# A nanobody against a greasy strand-and-helix face with acidic edges

## The site and the starting binder

The target was a DUF4358 domain-containing protein from Paenibacillus, and the binder was a nanobody. The site posed a mixed chemical problem. Its middle is nonpolar, built from strand and helix side chains that reward close, greasy packing. Acidic residues sit around that middle, and they reward hydrogen bonds or positive charge. A good binder has to satisfy both without burying a polar group where nothing can pair with it.

No binder described here was made or tested; the structures and the binding outcomes alike are computed predictions.

Residues are numbered sequentially along each chain, not by an antibody scheme.

Target sequence: MYDLGTEQVEDFLVYTASSNVRADEIVVIKVKDESQIDSVKASIARRIDAQAVKFKDYRPDEYALLEKHVLKVKSHYVLFAVSADAEQIEKAFDEALK

Starting nanobody: EVQLVESGGGLVQPGGSLRLSCTTSTSLFRFYVLGWYRQAPGKQRELVASIYYSGRTEYADSMKGRFTISRDNARNTVFLEMNNLTTEDTAVYYCNARFLLSSRDAEEYWGQGTQVTVSS

Structure prediction before any mutation:
């Protein structure tokens, strides 16, 4: 799903929908060094492109969720969230990093 | 996969105190809502206390004032301080971790539990 090695990532969490017809996904990645942030963002961009191909013409509502994703970098952490609750998830991410 | 390990349970007399600890295997600990639940024999598992990312706490009504939940993000540990224990507090106590709030079922993790027995 994500092409990231142990040299780049200290820890991560990925939640995906149990159904292939839903776009919901929540990802938090802790990188080992801030220089790895661009590589992680590139992997996320590839994931977004793959999901866009999957949903664009067949699941318009899921494609809309994907388009409204949150991608946020703070310190050594990257948040990527595709959810109806993405704003609430972003707030929780910010609060956890205060 | 997040692993939760409880410790600190044991036998204590009524009126006594115990401190439970739960340590996690993840360095993403700060993104979890942590909780303590308990289950007495023949009863359903019930919430004791929760602590959020911000440090905000919630307690079941019957525990308020006697129990204190706290978290140490640097040590990936959540604590439950239990005071003025009675025989009604006898139960297996479980640590719970829930990752970031969402409209879908977020991943939820449970420890194996630690026995607390209050007996004279």
């Amino acid at each position: 799903m994500y092409d990231l090695g142990t040299e780049q990532v200290e820890d991560f969490l990925v939640y995906t929908a149990s159904s292939n017809v839903r776009a919901d996904e929540i990802v938090v990645i802790k990188v080992k060094d801030e220089s790895q942030i661009d590589s992680v963002k590139a992997s996320i961009a590839r994931r977004i492109d793959a999901q866009a191909v999957k949903f664009k013409d067949y699941r318009p509502d899921e494609y809309a969720l994907l388009e409204k994703h949150v991608l946020k970098v703070k310190s050594h952490y990257v948040l990527f969230a595709v959810s109806a609750d993405a704003e609430q998830i972003e707030k929780a991410f910010d609060e956890a990093l205060k | 996969e997040v692993q939760l390990v409880e410790s600190g349970g044991g036998l204590v007399q009524p009126g006594g105190s115990l401190r439970l600890s739960c340590t996690t295997s993840t360095s993403l600990f700060r993104f979890y809502v942590l909780g303590w639940y308990r289950q007495a024999p023949g009863k359903q598992r019930e919430l004791v206390a929760s602590i959020y990312y911000s440090g905000r706490t919630e307690y079941a009504d019957s525990m308020k004032g006697r129990f204190t939940i706290s978290r140490d993000n640097a040590r990936n540990t959540v604590f439950l301080e239990m005071n003025n224990l009675t025989t009604e507090d006898t139960a297996v106590y479980y640590c719970n971790a829930r990752f970031l709030l969402s409209s879908r079922d977020a991943e939820e993790y449970w420890g194996q539990g630690t026995q607390v027995t209050v007996s004279s």

On the target, Asp11, Phe12, Leu13, Tyr15, Ile26, Val28 and Tyr77 lie on strands, while Ile89, Ala92, Phe93, Ala96 and Leu97 lie on helices. In the starting model, the binder's CDR1 placed Leu28 and Phe31 over this nonpolar ground, with Thr26 and Ser27 hydrogen bonded to target Asp11. CDR2 reached the helix through Tyr53. CDR3 supplied Phe99 against Leu13, Ile26 and Val28, Leu100 against Ala92, and Arg104 in a salt bridge with target Asp24.

## The helix edge and Tyr15

The first design joined Y53H in CDR2 with E107L in CDR3. Tyr53 had packed against target Ala92 and Ala96, and Glu107 against target Tyr15.

In comparison to the starting binder, the one carrying Y53H/E107L showed a large predicted gain in affinity for the target. It became the incumbent, with both changes carried forward. His53 now hydrogen bonded to target Glu95 while touching Ala96, and Leu107 covered Leu13 as well as Tyr15. Ser103 lost its hydrogen bonds to target Asp85. Leucine probably suited the nonpolar surroundings better than a charged glutamate, though the two changes were not separated.

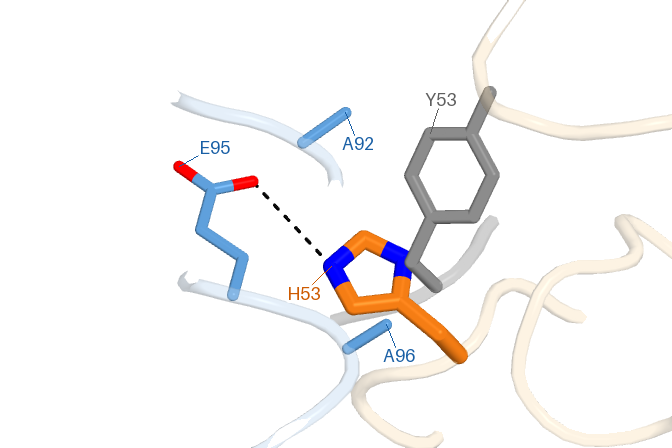
Close-up of Y53H, with the old side chain in gray, the new one in orange and target residues Ala92, Glu95 and Ala96 in blue. Only one of the repeated predictions is pictured each time, with dashes for its possible hydrogen bonds; only those that persist from model to model count as bonds in the text.

## The CDR1 stretch

The next design paired two CDR1 changes, R30W and Y32E. Arg30 had lain against target Leu97, and Tyr32 had made only marginal contact with target Leu13.

With the incumbent as the baseline, R30W/Y32E was predicted to lower affinity for the target by a wide margin, and the incumbent stayed. The model could not place either new side chain reliably, so no new contacts can be read. One likely problem was the negative charge of Glu32, brought close to nonpolar Leu13.

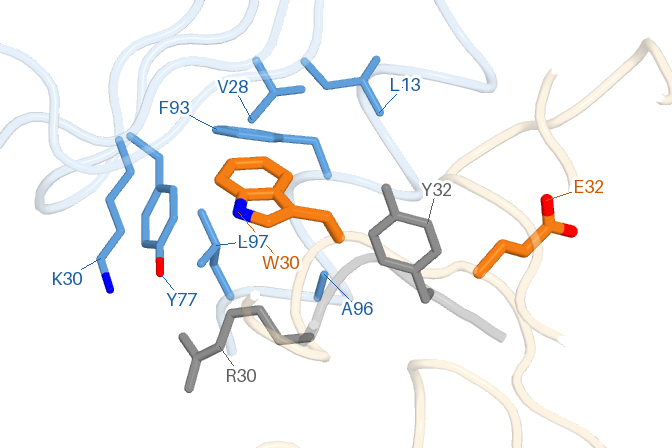
Close-up of R30W and Y32E laid onto the earlier design's pose, with target residues including Leu13, Tyr77 and Leu97.

S27L and R30M came next, again both in CDR1. Ser27 had hydrogen bonded to target Asp11 through its backbone and its side chain; Arg30 had packed on target Leu97.

Record for S27L/R30M. Predicted outcome: large loss of affinity. The incumbent was kept. Neither Leu27 nor Met30 had a trustworthy position in the model. Leucine has no side-chain group able to hydrogen bond with Asp11, which may have contributed.

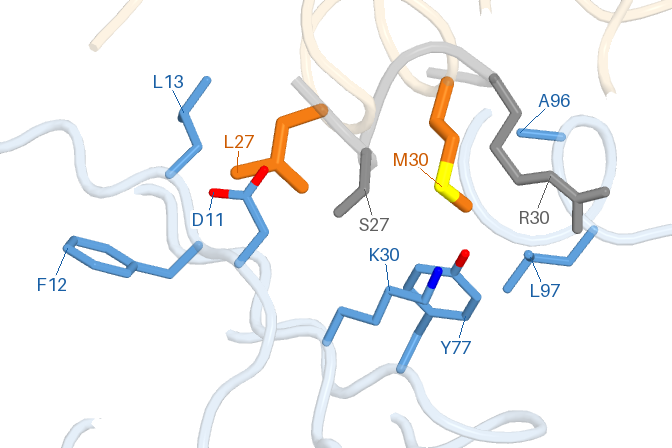
Close-up of S27L and R30M laid onto the earlier design's pose, with target residues including Asp11, Ala96 and Leu97.

The following design combined L28K in CDR1 with L101I in CDR3. Leu28 had covered target Asp11, Phe12, Leu13 and Tyr77, and Leu101 had rested on target Ile89.

Once L28K/L101I was made, the modelled interaction with the target was severely undermined, and the incumbent remained in place. The pose was too uncertain to assign contacts to Lys28 or Ile101. Lysine could in principle have paired with Asp11, but its charge was probably a poor match for Phe12 and Leu13.

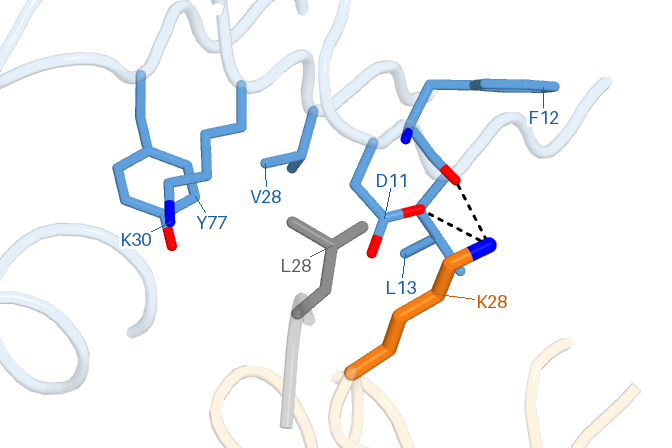
Close-up of L28K, with target residues including Asp11, Phe12, Leu13 and Tyr77.

## Behind CDR1 and beside Glu95

This design joined V33I, at the end of CDR1, with S54N in CDR2. Neither Val33 nor Ser54 had held a steady contact with the target.

V33I/S54N against the target: favorable by prediction, with a plain gain. Both changes were carried into a new incumbent. Ile33 still made no steady target contact, and Asn54 only grazed target Glu95. These contacts are too thin to explain the gain.

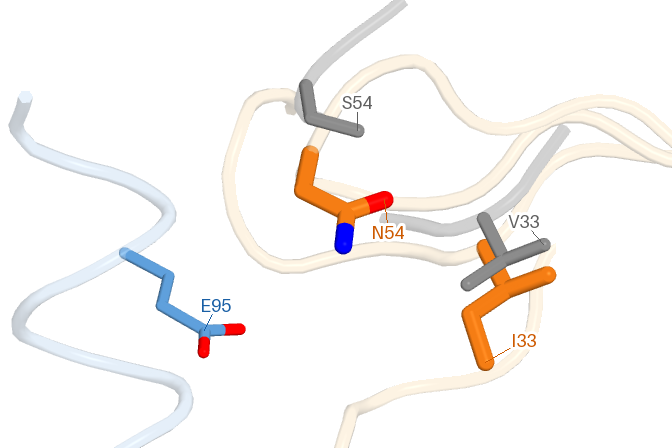
Close-up of S54N and V33I, with target residue Glu95.

## Residue 100 and its CDR1 partners

S27G was then combined with L100N in CDR3. Ser27 was now bonded to target Asp11 through its backbone alone, and Leu100 packed on target Ala92.

In comparison to the incumbent, the binder carrying S27G/L100N showed a large predicted loss of affinity for the target. The incumbent was unchanged. Gly27 kept the backbone hydrogen bond to Asp11, whereas Asn100 held no steady contact. The missing contact with Ala92 was the clearer difference, and polar asparagine was probably a weak partner for that alanine.

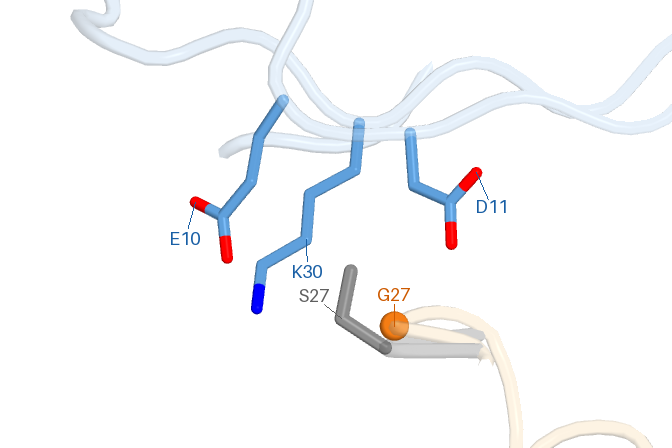
Close-up of S27G, with target residues Glu10, Asp11 and Lys30.

The next design carried F31L in CDR1 and L100V in CDR3. Phe31 had spanned target Val28, Tyr77, Phe93, Ala96 and Leu97; Leu100 had again packed on Ala92.

With the incumbent as the baseline, F31L/L100V was predicted to lower affinity for the target sharply, so the incumbent held. Leu31 still met Val28, Tyr77 and Leu97 but gave up Phe93 and Ala96. Val100 lost its steady contact with Ala92, and the hydrogen bond from binder His53 to Glu95 disappeared. Both replacements were nonpolar, so lost size is a more likely cause than lost greasiness.

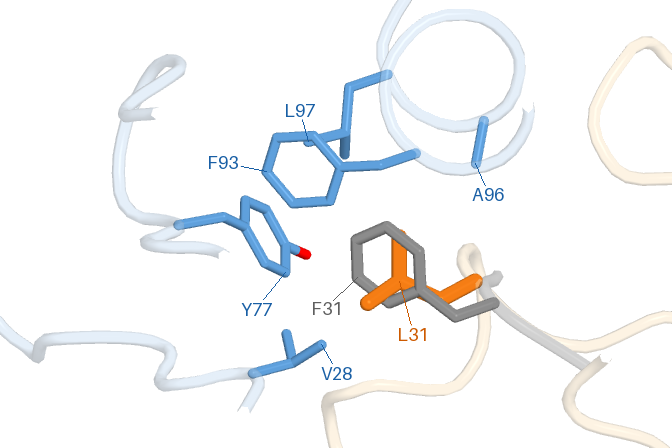
Close-up of F31L, with target residues Val28, Tyr77, Phe93, Ala96 and Leu97.

## CDR2 on the helix, Phe99 on the strands

H53I was joined with F99E in CDR3. His53 had packed on target Ala92, Glu95 and Ala96 and hydrogen bonded to Glu95. Phe99 had filled the space over target Leu13, Ile26 and Val28.

Record for H53I/F99E. Predicted outcome: large loss of affinity. The incumbent stood. No reliable placement emerged for Ile53 or Glu99. An acidic side chain in place of Phe99 would face nonpolar residues, a likely source of much of the trouble.

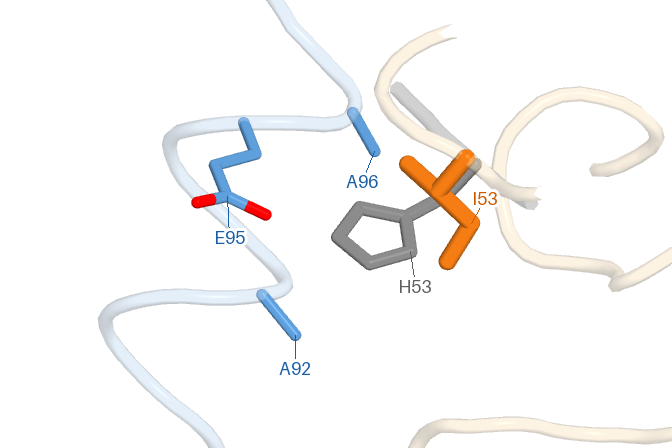
Close-up of H53I, with target residues Ala92, Glu95 and Ala96.

## CDR1 again, with CDR3 alongside

The next pair was L28I and L100G. Leu28 had packed on target Asp11, Phe12, Leu13, Val28 and Tyr77, and Leu100 on Ala92.

Once L28I/L100G was made, the predicted interaction with the target was badly undermined. The incumbent did not change. The model left the positions of both new residues unsettled. Ile28 was as greasy as the leucine it replaced, but Gly100 had no side chain to offer Ala92, which may have mattered more.

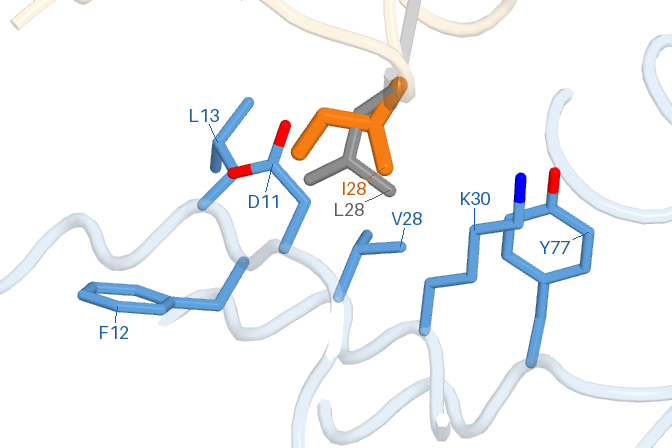
Close-up of L28I, with target residues including Phe12, Leu13, Val28 and Tyr77.

F31H was paired with S102K in CDR3. Phe31 had occupied the pocket formed by target Val28, Tyr77, Phe93, Ala96 and Leu97, while Ser102 had only brushed target Asp85.

F31H/S102K against the target: predicted unfavorable, by a large margin. The incumbent was retained. Neither His31 nor Lys102 could be placed with confidence. Histidine is aromatic, but it is smaller and more polar than phenylalanine, so it was probably a poorer filling for that pocket.

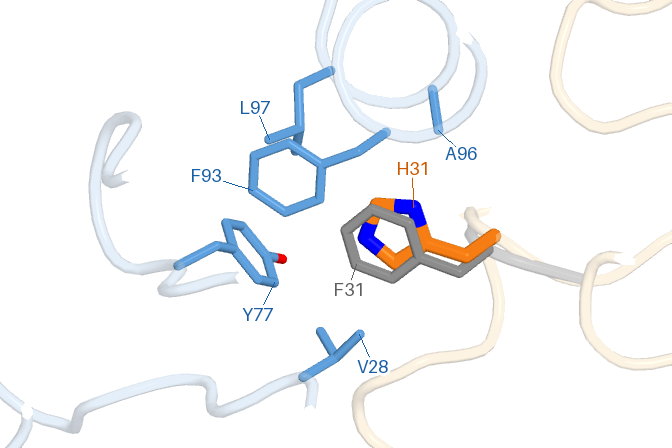
Close-up of F31H laid onto the earlier design's pose, with target residues Val28, Tyr77, Phe93, Ala96 and Leu97.

Y32R and S102R followed. Tyr32 had touched target Leu13 lightly, and Ser102 had done much the same with target Asp85.

In comparison to the incumbent, the binder carrying Y32R/S102R showed a large predicted loss of affinity for the target. The incumbent persisted. The model gave no dependable view of either arginine. An arginine near Asp85 might have been expected to help, and the available contacts do not explain why the pair failed to.

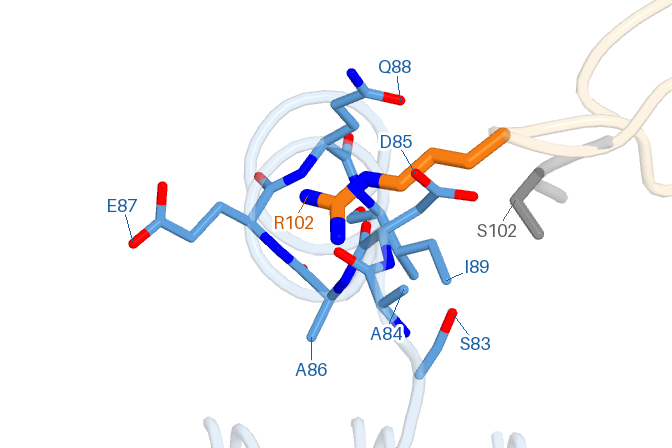
Close-up of S102R laid onto the earlier design's pose, with target residues including Asp85, Gln88 and Ile89.

L28W was then combined with L101V. Leu28 still covered target Asp11, Phe12, Leu13, Val28 and Tyr77; Leu101 now packed on target Ile26.

With the incumbent as the baseline, L28W/L101V was predicted to lower affinity for the target, a plain loss rather than a large one. The incumbent stayed. Trp28 kept all of leucine's packing and added a hydrogen bond to Asp11, while Val101 moved to target Gln88 and Ala92. Elsewhere, hydrogen bonds from binder Thr26 and Ser27 to Asp11, and from Arg30 to the backbone of Ala96, were lost. The bulk of tryptophan may have disturbed these neighbors.

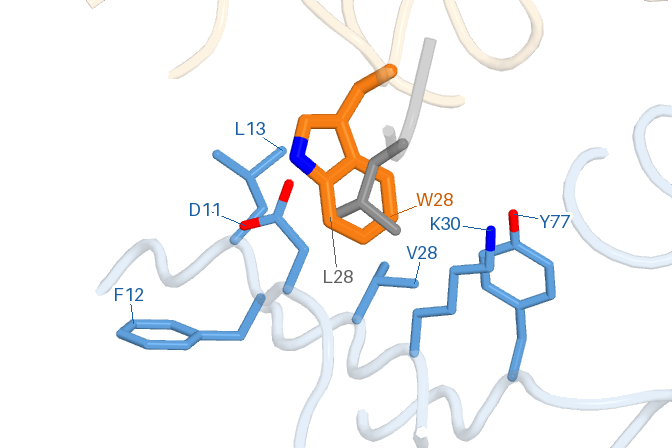
Close-up of L28W, with target residues including Asp11, Phe12, Leu13 and Tyr77.

## Glu95 and the far end of CDR3

H53I returned, this time with D105H in CDR3. His53 had packed on target Ala92, Glu95 and Ala96 with a hydrogen bond to Glu95, and Asp105 had made no steady target contact.

Record for H53I/D105H. Predicted outcome: loss of affinity, of plain size. The incumbent was kept. Ile53 still packed on Glu95 and Ala96 but lost Ala92 and the hydrogen bond, which its side chain cannot make. His105 gained packing on target Tyr15, Asp24 and Ile26 and hydrogen bonds to Asp24 and Ser83, and Arg104 formed a salt bridge with Asp85. Those additions do not account for the poorer result.

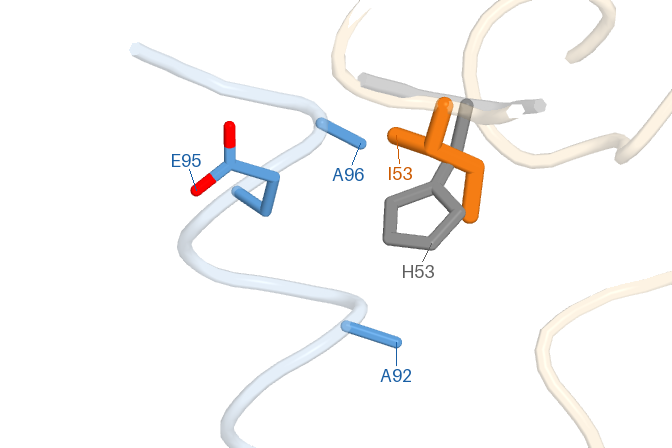
Close-up of H53I, with target residues Ala92, Glu95 and Ala96.

The next design placed two prolines in CDR3, L100P and S103P. Leu100 had packed on target Ala92, and Ser103 had barely met target Asp85.

Once L100P/S103P was made, the modelled interaction with the target was greatly strengthened. Both prolines were carried into the new incumbent. Pro100 kept the contact with Ala92, and Pro103 packed on Tyr15. Nearby, Tyr32 settled on Leu13, Asn54 on Glu95 and Phe99 on Ile89, while Leu101 let go of Ile26. The nonpolar proline at 103 probably suited the aromatic Tyr15 better than serine did, but the pair was never split.

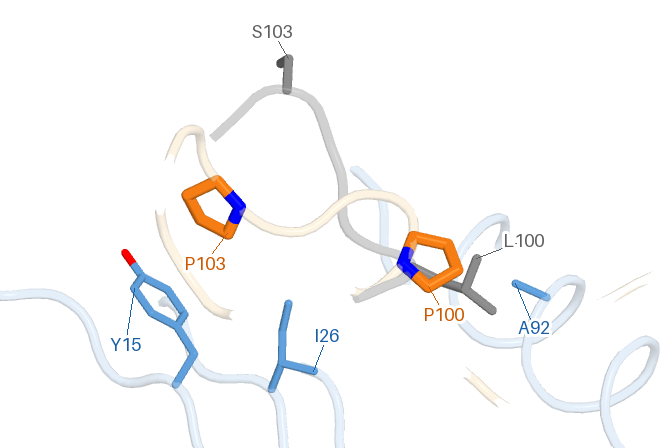
Close-up of L100P and S103P, with target residues Tyr15, Ile26 and Ala92.

## Arg30, Phe31 and the Tyr15 patch

R30K was joined with A106M in CDR3. Arg30 had hydrogen bonded to the backbone of target Ala96 and packed on Leu97; Ala106 had packed on target Tyr15.

R30K/A106M against the target: predicted unfavorable, a plain loss. The incumbent remained. Lys30 merely skimmed Tyr77, Ala96 and Leu97, without the hydrogen bond, while Met106 still packed on Tyr15. Lysine kept the positive charge, so charge alone probably did not replace what arginine provided.

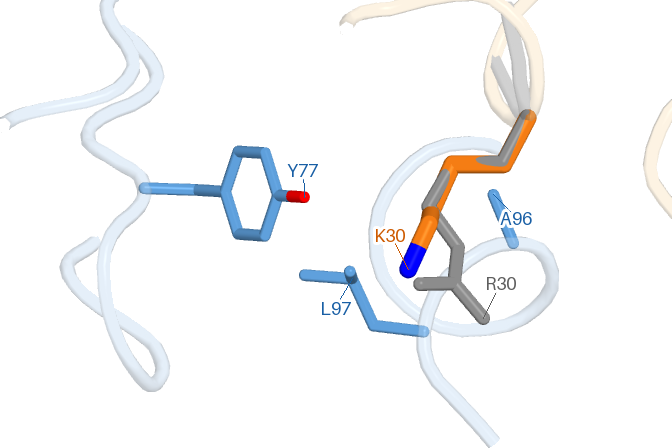
Close-up of R30K, with target residues Tyr77, Ala96 and Leu97.

F31D was paired with L107V. Phe31 had packed on target Val28, Tyr77, Phe93, Ala96 and Leu97, and Leu107 on target Leu13, Tyr15 and Ile26.

In comparison to the incumbent, the binder carrying F31D/L107V showed a large predicted loss of affinity for the target. The incumbent stood. No firm position could be assigned to Asp31 or Val107. A small, charged aspartate was probably a very poor substitute for phenylalanine in a nonpolar pocket.

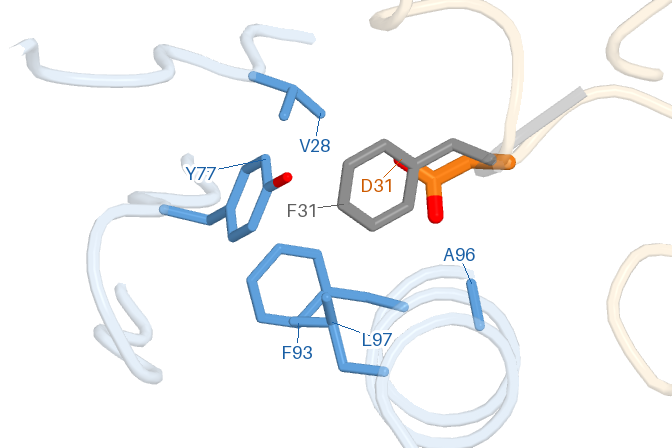
Close-up of F31D laid onto the earlier design's pose, with target residues Val28, Tyr77, Phe93, Ala96 and Leu97.

## The design that stood at the end

The best design overall was the last incumbent, carrying Y53H/E107L, V33I/S54N and L100P/S103P. Its predicted affinity was far above that of the starting binder, and its modelled interface was confident.

Final nanobody: EVQLVESGGGLVQPGGSLRLSCTTSTSLFRFYILGWYRQAPGKQRELVASIYHNGRTEYADSMKGRFTISRDNARNTVFLEMNNLTTEDTAVYYCNARFPLSPRDALEYWGQGTQVTVSS

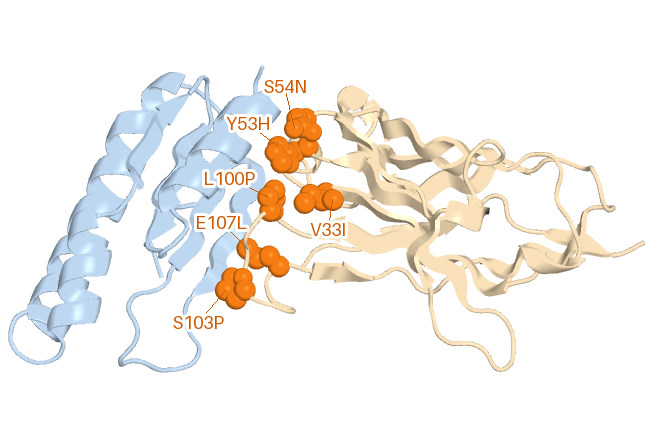
The whole final complex, with the target in pale blue, the binder in pale orange and the side chains that differ from the start as orange spheres.

## What this target wants from a binder

The predictions favor a large aromatic side chain at binder position 31, set among target Val28, Tyr77, Phe93, Ala96 and Leu97. Leucine, histidine and aspartate there all belonged to losing pairs. Position 28 appears best served by leucine: lysine, isoleucine and tryptophan each came with a loss, although always beside a second change. Phe99 supplies nonpolar bulk over Leu13, Ile26 and Val28, and an acid there looks risky.

At the edges, the predictions favor groups that can hydrogen bond. Arg30 reaches the backbone of Ala96, His53 pairs with Glu95, and Thr26 and the backbone of Ser27 hold Asp11. Around Tyr15, nonpolar Pro103, Ala106 and Leu107 form a consistent patch. Proline at 100 kept contact with Ala92, whereas asparagine and valine lost it.

The predictions advise against acids facing the greasy center, undersized replacements for Phe31, and the assumption that added positive charge near Asp85 will help. New contacts alone are no guarantee either, as D105H with H53I showed. Because every design changed two residues at once, these remain lessons about likely preferences, not proven effects of single side chains.